The target is the sigma subunit of an AP complex.

Target sequence: MIYFLLLANKQGKIRLSKWYQNFTKKQKTKLQKEVVSLCLSRSQRSCNFIEWNDYKIIYRRYASLYFMICCDTEDNELIGLEIIHHFVEILDKYFGSVCELDIIFNFQKAYNVLDEVIIDGKLQDSSKKSILRSVGTQDFLILNAPETGTLNL

Starting minibinder: SELKKALKEQLDRMENQLDAIDDVLEEYEEDEKADEELKKRLIEFRKEIKKEYEIFKKFYEELKKQN

Predicted structure:
């Protein structure tokens, strides 16, 4: 079970956060600070997995961004890495060499992509094409159009 | 509540985004070589997000009153 995902820059500033469990605002603030601090303090030679407070934290740096997933200790850490890899691949398809400013200017698209990769705290086996289509306006129009054909082009 | 929960989540995302833009703008104020065109784009984008935020916040507060 994935509890949350964080995206931060090298200074530890949060750029994207998604929560799959009910946390209070106070809990979210504390977890963000602690998890980001743990991941940023690690040497480049350290394992990308941290066991902390009955959680498993999977993290990876991509360009100037840190991707962090917090999940159950029983979960396979390779699933967390696959999620990060898949998320980065889709973002690169959208933005071409995704950077911090791309996330800042396009935060809603970044969240939409994430919501297609992870549903109810579980990895979704979705193709890059299917996820890109779902976020695109065409798939939005199809999904929101009545079957009676009121959407005329 | 599914609508109320979704609106609250979207409001939280917009708040975090406004904070992220402010962080970058603060960094650009300290850097005399900062790209002025990019700084202007960030300021304009911040205005757009703030405008949408106030609309969603108003709807969220109205929804809370219907309880």
């Amino acid at each position: 079970m994935i509890y949350f995902l964080l995206l931060a820059n090298k200074q530890g500033k949060i750029r994207l956060s998604k929560w799959y469990q009910n946390f209070t605002k106070k809990q979210k603030t504390k977890l963000q600070k602690e998890v980001v601090s743990l991941c940023l303090s690690r040497s480049q030679r350290s394992c990308n997995f941290i066991e902390w407070n009955d959680y498993k934290i999977i993290y990876r740096r991509y360009a100037s961004l840190y991707f962090m997933i917090c999940c159950d200790t029983e979960d396979n850490e390779l699933i967390g890495l696959e999620i990060i890899h898949h998320f980065v691949e889709i973002l690169d398809k959208y933005f071409g060499s995704v950077c911090e400013l791309d996330i800042i200017f396009n935060f809603q698209k970044a969240y939409n992509v994430l919501d297609e990769v992870i549903i109810d705290g579980k990895l979704q086996d979705s193709s890059k094409k299917s996820i890109l289509r779902s976020v695109g306006t065409q798939d939005f129009l199809i999904l929101n159009a009545p079957e009676t054909g009121t959407l005329n082009l | 509540s599914e609508l109320k929960k979704a609106l609250k989540e979207q409001l939280d995302r917009m708040e975090n985004q406004l904070d992220a833009i402010d962080d970058v703008l603060e960094e650009y104020e300290e850097d005399e070589k900062a790209d002025e065109e990019l700084k202007k784009r960030l300021i304009e984008f911040r205005k757009e997000i703030k405008k949408e935020y106030e609309i969603f916040k108003k709807f969220y507060e109205e929804l809370k009153k219907q309880n």

All structures and binding changes here are computed predictions, not experimental observations.

## Trial 1: A20R

Q: The binder's A20, in helix 1, packs against target R15. Would A20R be an upgrade for binding?

A: No, a predicted downgrade, with no reliable pose. A long, positive side chain probably crowds and repels R15. The starting design remains the template, the best so far.

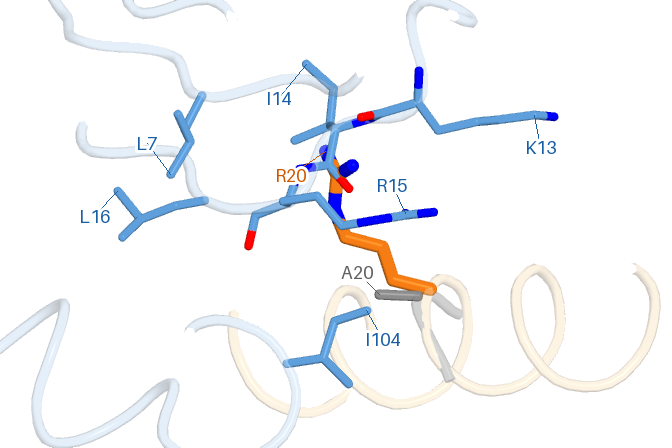
A20R near target R15 and I104, with the old side chain gray, the new one orange and target residues blue. The close-ups each come from a single predicted structure, whose polar contacts are dashed; some don't hold up in repeat predictions, and the text doesn't count them.

## Trial 2: D23L+L42V

Q: D23 forms a salt bridge with target R15, and L42, in helix 2, rests on target F105. Would D23L+L42V help or hurt?

A: Hurt, by prediction, and the placement becomes uncertain. Leucine cannot pair with a charge and valine has less reach, so either could be responsible.

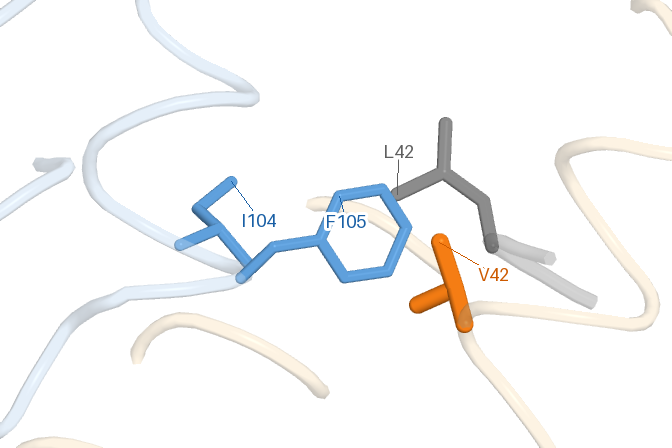
L42V beside target I104 and F105.

## Trial 3: R13N+A20S+L42A

Q: The binder's R13 touches target Y111 and pairs with D115, but sits near the like-charged K18. With A20 on target R15 and L42 on F105, would R13N+A20S+L42A bind more strongly or weakly?

A: More weakly, the model says, and no convincing complex emerges. Losing both a charge pair and hydrophobic bulk may explain it.

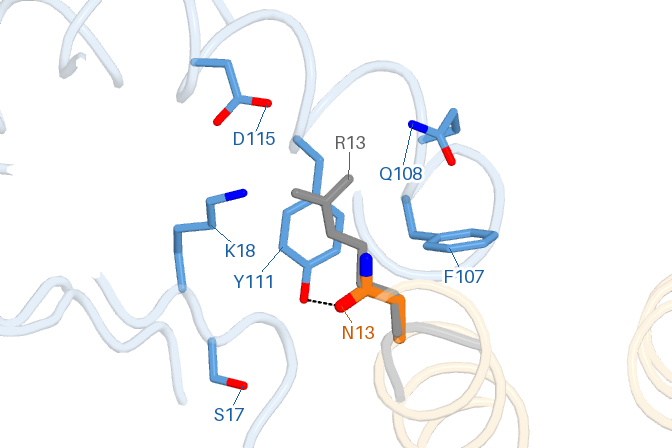
R13N near target K18, Y111 and D115.

## Trial 4: R13A+D23N+R41K

Q: R13 and D23 form salt bridges to target D115 and R15, while R41 lies against target F105. Would R13A+D23N+R41K be an upgrade?

A: No, a computed downgrade, without a dependable pose. Removing two salt bridges at once is a plausible cause.

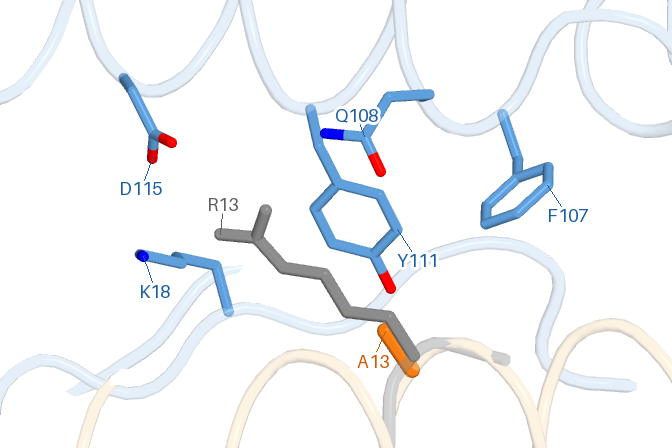
R13A near target K18, Y111 and D115.

## Trial 5: F45N

Q: F45, in helix 2, packs against target F105 and F107. Would F45N help or hurt?

A: Neither, really, in the prediction. Asparagine keeps only the F105 contact, and binder N16 loses its hydrogen bond to target S17. A large hydrophobic ring seems dispensable here. The template stays.

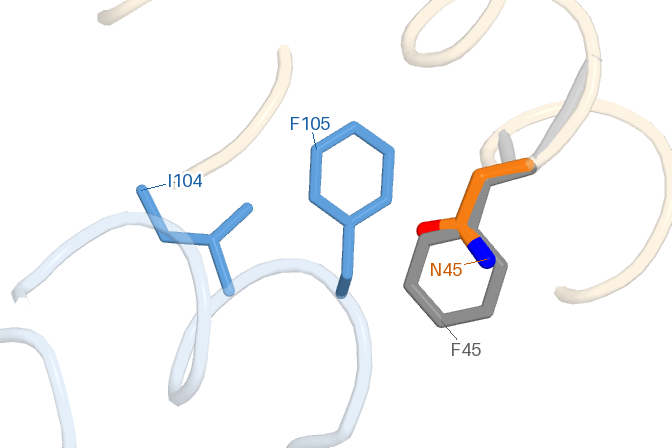
F45N beside target I104 and F105.

## Trial 6: K5T+Y28I+L38I

Q: K5 has no steady contact, Y28 grazes target L101, and L38 sits on target L101 and F105. Would K5T+Y28I+L38I make a stronger or weaker binder?

A: Neither; predicted binding is comparable, so the template stands. The pose shifts, I38 retains only L101, and T5 and I28 make no lasting contact. This edge of the interface appears forgiving.

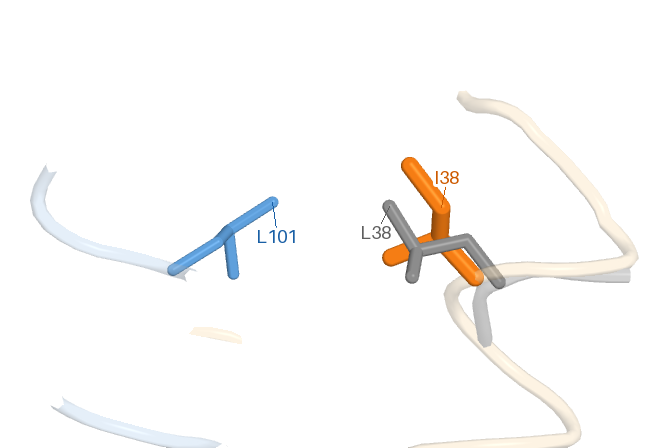
L38I beside target L101.

## Trial 7: R13H+F45H

Q: R13 meets target Y111, D115 and K18, while F45 covers target F105 and F107. Suppose we swap in R13H+F45H: an upgrade?

A: Yes, a predicted upgrade, and the new template. H13 keeps Y111, giving up both the D115 salt bridge and the likely repulsion from K18. H45 stays on F105 and hydrogen-bonds to the backbone of target I104. Binder E15 also pairs with target K25. Histidine's flat, polar ring may suit both sites, but neither mutation can take sole credit.

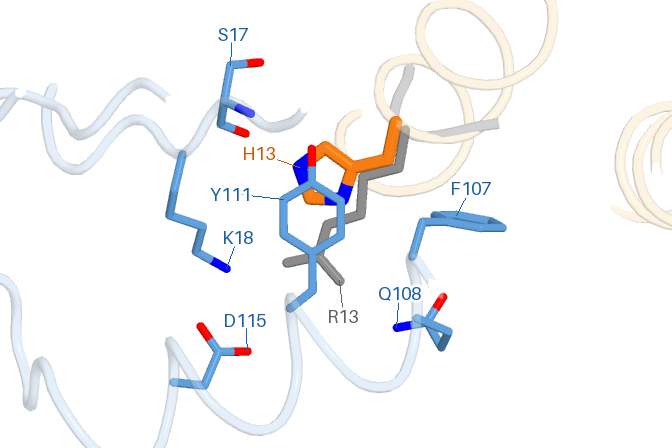
R13H near target K18, Y111 and D115.

## Trial 8: L42E

Q: L42 still packs on target F105. Would L42E help or hurt?

A: It is predicted to hurt badly, leaving no trustworthy pose. Pressing a negative charge against a hydrophobic patch likely costs water contacts and offers little in return.

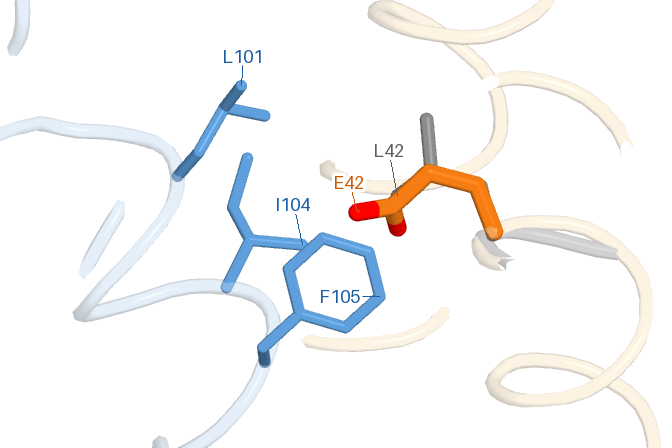
L42E facing target L101, I104 and F105.

## Trial 9: Q17N

Q: Q17, in helix 1, hydrogen-bonds to the backbone of target I104 and packs on I104 and F107. Would Q17N bind more strongly or weakly?

A: Far more strongly, by prediction, and it becomes the template. N17 keeps the hydrogen bond and the F107 contact as the pose shifts. Binder H13 and M14 now reach F107, and N16 bonds to the backbone of target I14, although its S17 bond and the E15 salt bridge disappear. One fewer carbon may let the helix settle more snugly.

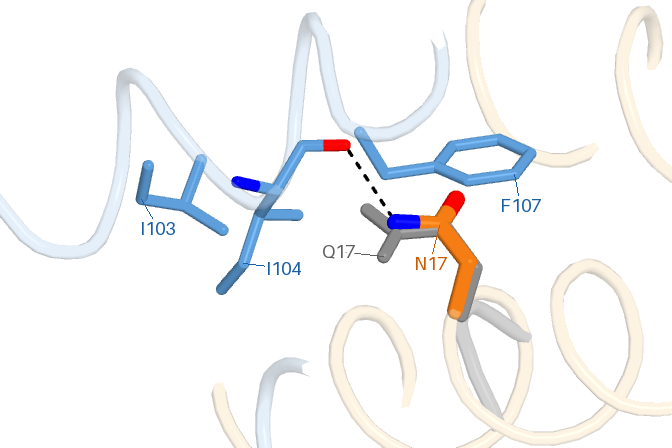
Q17N beside target I103, I104 and F107.

## Trial 10: D12E+N16V+I21T

Q: D12 has no steady partner, N16 touches target I14 and bonds to the backbone of I14 and R15, and I21 brushes target I104. Would D12E+N16V+I21T be an upgrade?

A: Yes, a computed upgrade, and all three carry forward. E12 reaches target K28, while V16 and T21 touch the target only lightly. Binder E15 regains target K25 and H45 packs on I104, though H13 loses a bond to the backbone of target S17. The added salt bridges may outweigh the lost hydrogen bonds, but no mutation is isolated.

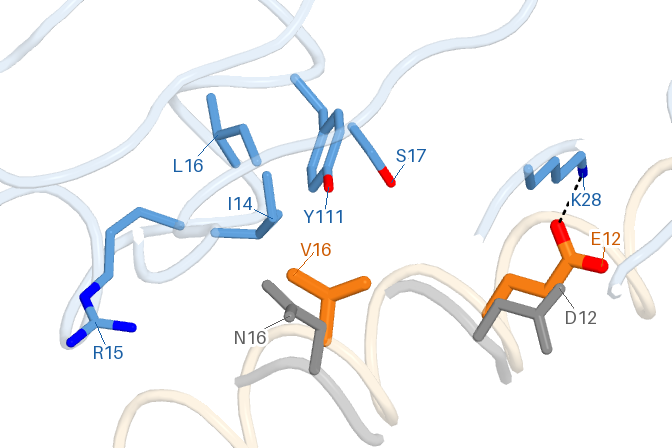
N16V and D12E near target I14, R15, S17 and K28.

## Trial 11: A6R+E27R+E36K

Q: A6, E27 and E36 lack steady target contacts. Would A6R+E27R+E36K help or hurt?

A: Neither, the model suggests, so the template holds. R6 and K36 find no partner, and binder D23 now touches target K13. R27 pairs with target E100 but approaches R15, so attraction and repulsion may cancel.

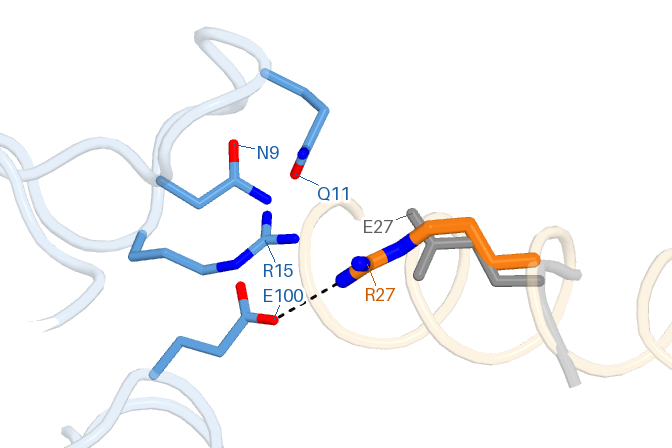
E27R near target R15 and E100.

## Trial 12: E9D+L42S+I49R

Q: E9 pairs with target K18, L42 rests on target F105, and I49 on F107. Would E9D+L42S+I49R make a stronger or weaker binder?

A: Weaker, as modelled. The shorter D9 misses K18. S42 and R49 still touch their rings, but are probably poorer partners for them. Binder V24 gains target L101, while E15 loses its salt bridge and H45 its packing on I104. The blame cannot be divided.

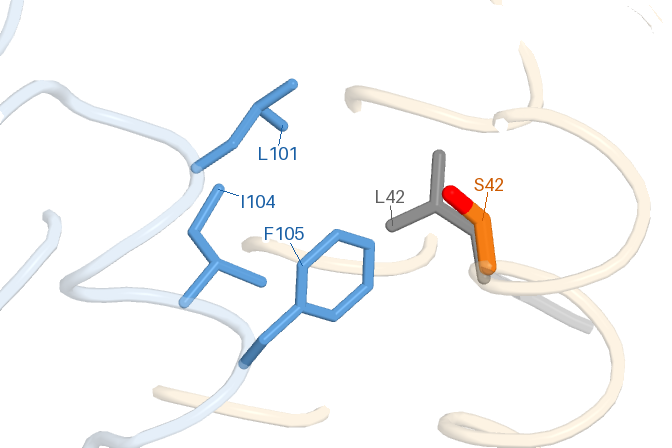
L42S facing target L101, I104 and F105.

## Trial 13: A6R+I49V

Q: A6 has no regular partner, and I49 leans on target F107. Would A6R+I49V be an upgrade?

A: No, more of a wash in the prediction, and neither is kept. R6 stays unengaged and V49 still meets F107, so a smaller hydrophobic residue seems sufficient.

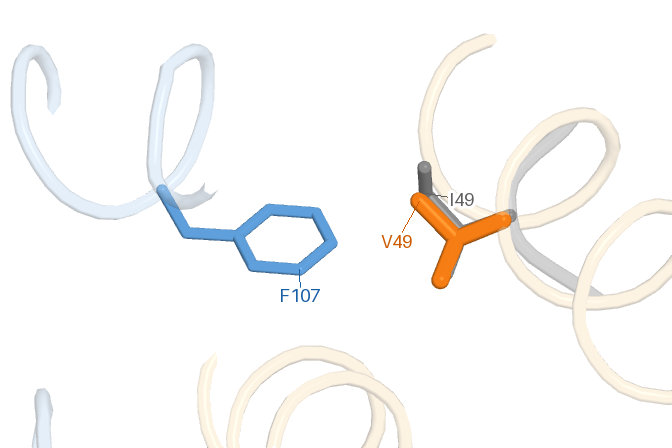
I49V beside target F107.

## Trial 14: E27R+E54D

Q: Neither E27 nor E54 steadily touches the target. Would E27R+E54D help or hurt?

A: Neither, by prediction, leaving the template unchanged. D54 makes no contact, and binder D23 again meets target K13. R27's bridge to target E100 again comes with a nearby R15, which may offset it.

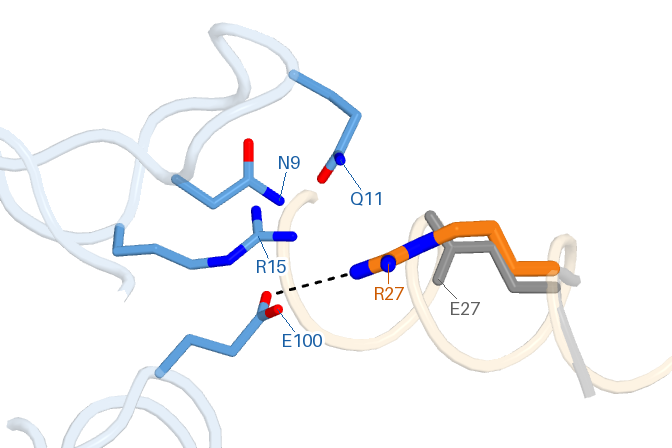
E27R between target R15 and E100.

## Trial 15: E52M

Q: E52, in helix 2, has no lasting target contact. Would E52M bind more strongly or weakly?

A: Neither; computed binding is similar, and the template stays. Methionine finds nothing to pack against. Binder E15 loses target K25, suggesting that this salt bridge is not essential.

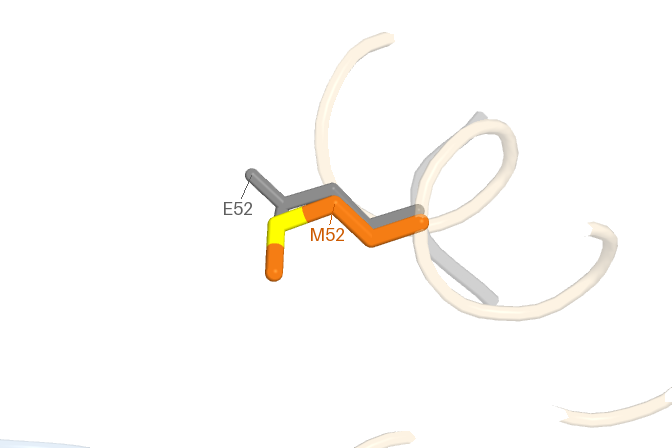
E52M, with no target residue close enough to draw.

## Trial 16: A6R+L38I+E52M

Q: A6 and E52 sit clear of the target, while L38 touches its L101 and F105. Would A6R+L38I+E52M be an upgrade?

A: No, a predicted wash, so none is adopted. R6 and M52 remain unpartnered. I38 drops F105, but binder L42 picks up L101, perhaps compensating.

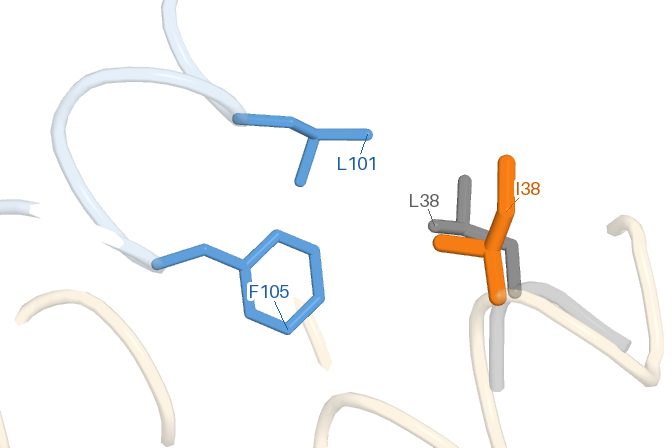
L38I beside target L101 and F105.

## Trial 17: E27R

Q: E27, in helix 1, has no steady partner on the target. Would E27R alone help or hurt?

A: Neither, in the model, and the template remains. R27 again sits by target E100 and R15, while binder D23 and V24 gain target K13 and L101. A new salt bridge seems worth little beside a like charge.

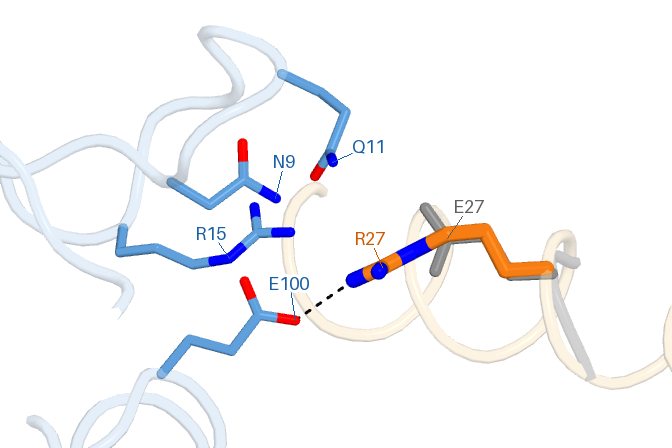
E27R with target Q11, R15 and E100.

## Trial 18: N17Y

Q: N17 bonds to the backbone of target I104 and touches F107. Would N17Y make a stronger or weaker binder?

A: Weaker, by prediction. Tyrosine packs on both residues but loses the hydrogen bond. Binder H45 loses its bond and packing with I104 too, although V24 gains target L101. The bulky ring probably disrupts a close polar fit.

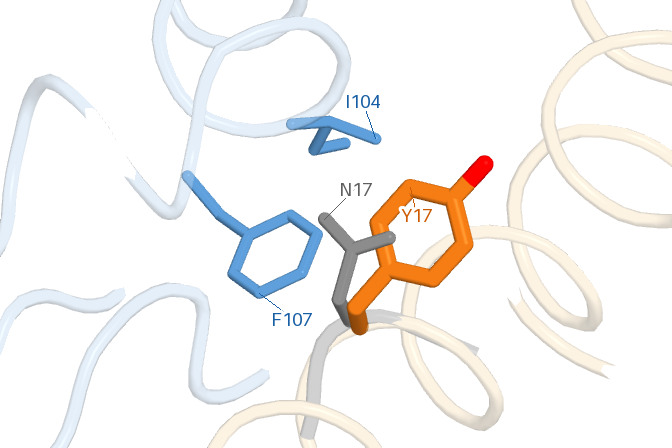
N17Y beside target I104 and F107.

## What this target wants

The best design comes from trial 10 and carries D12E+R13H+N16V+Q17N+I21T+F45H. It has a confidently modelled interface and is predicted to bind far better than the start.

Final sequence: SELKKALKEQLEHMEVNLDATDDVLEEYEEDEKADEELKKRLIEHRKEIKKEYEIFKKFYEELKKQN

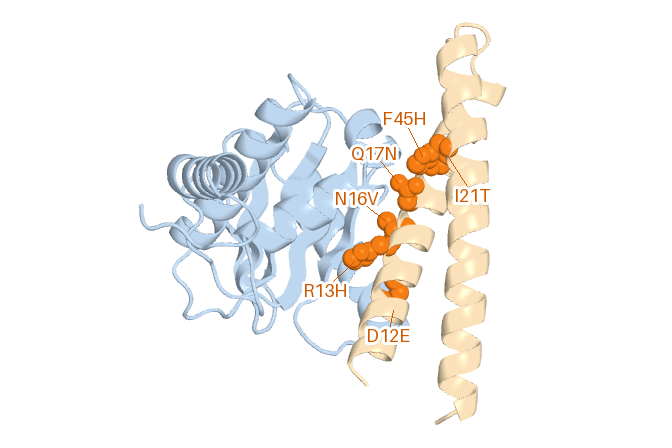
The final complex, with the target pale blue, the binder pale orange and side chains changed from the start as orange spheres.

The predictions favor hydrogen bonds to the backbone of target I104, surrounded by hydrophobic packing. At binder position 17, asparagine beats both glutamine and tyrosine. Histidine at 45 supplies a second bond, and arrived together with H13, which rests on target Y111.

Around that center, the favored design covers target L101, F105 and F107 with L38, R41, L42, M14 and I49. Leucine looks safest at 42, while 38 tolerates isoleucine and 49 valine. The binder's acidic E9, E12, E15 and D23 meet target K18, K28, K25 and R15, respectively, and its Q10 bonds to target Q108.

The predictions argue against glutamate at 42, arginine in place of the small A20, and a bulky ring at 17. Mutations at 6, 27, 36, 52 and 54 bring no clear computed gain.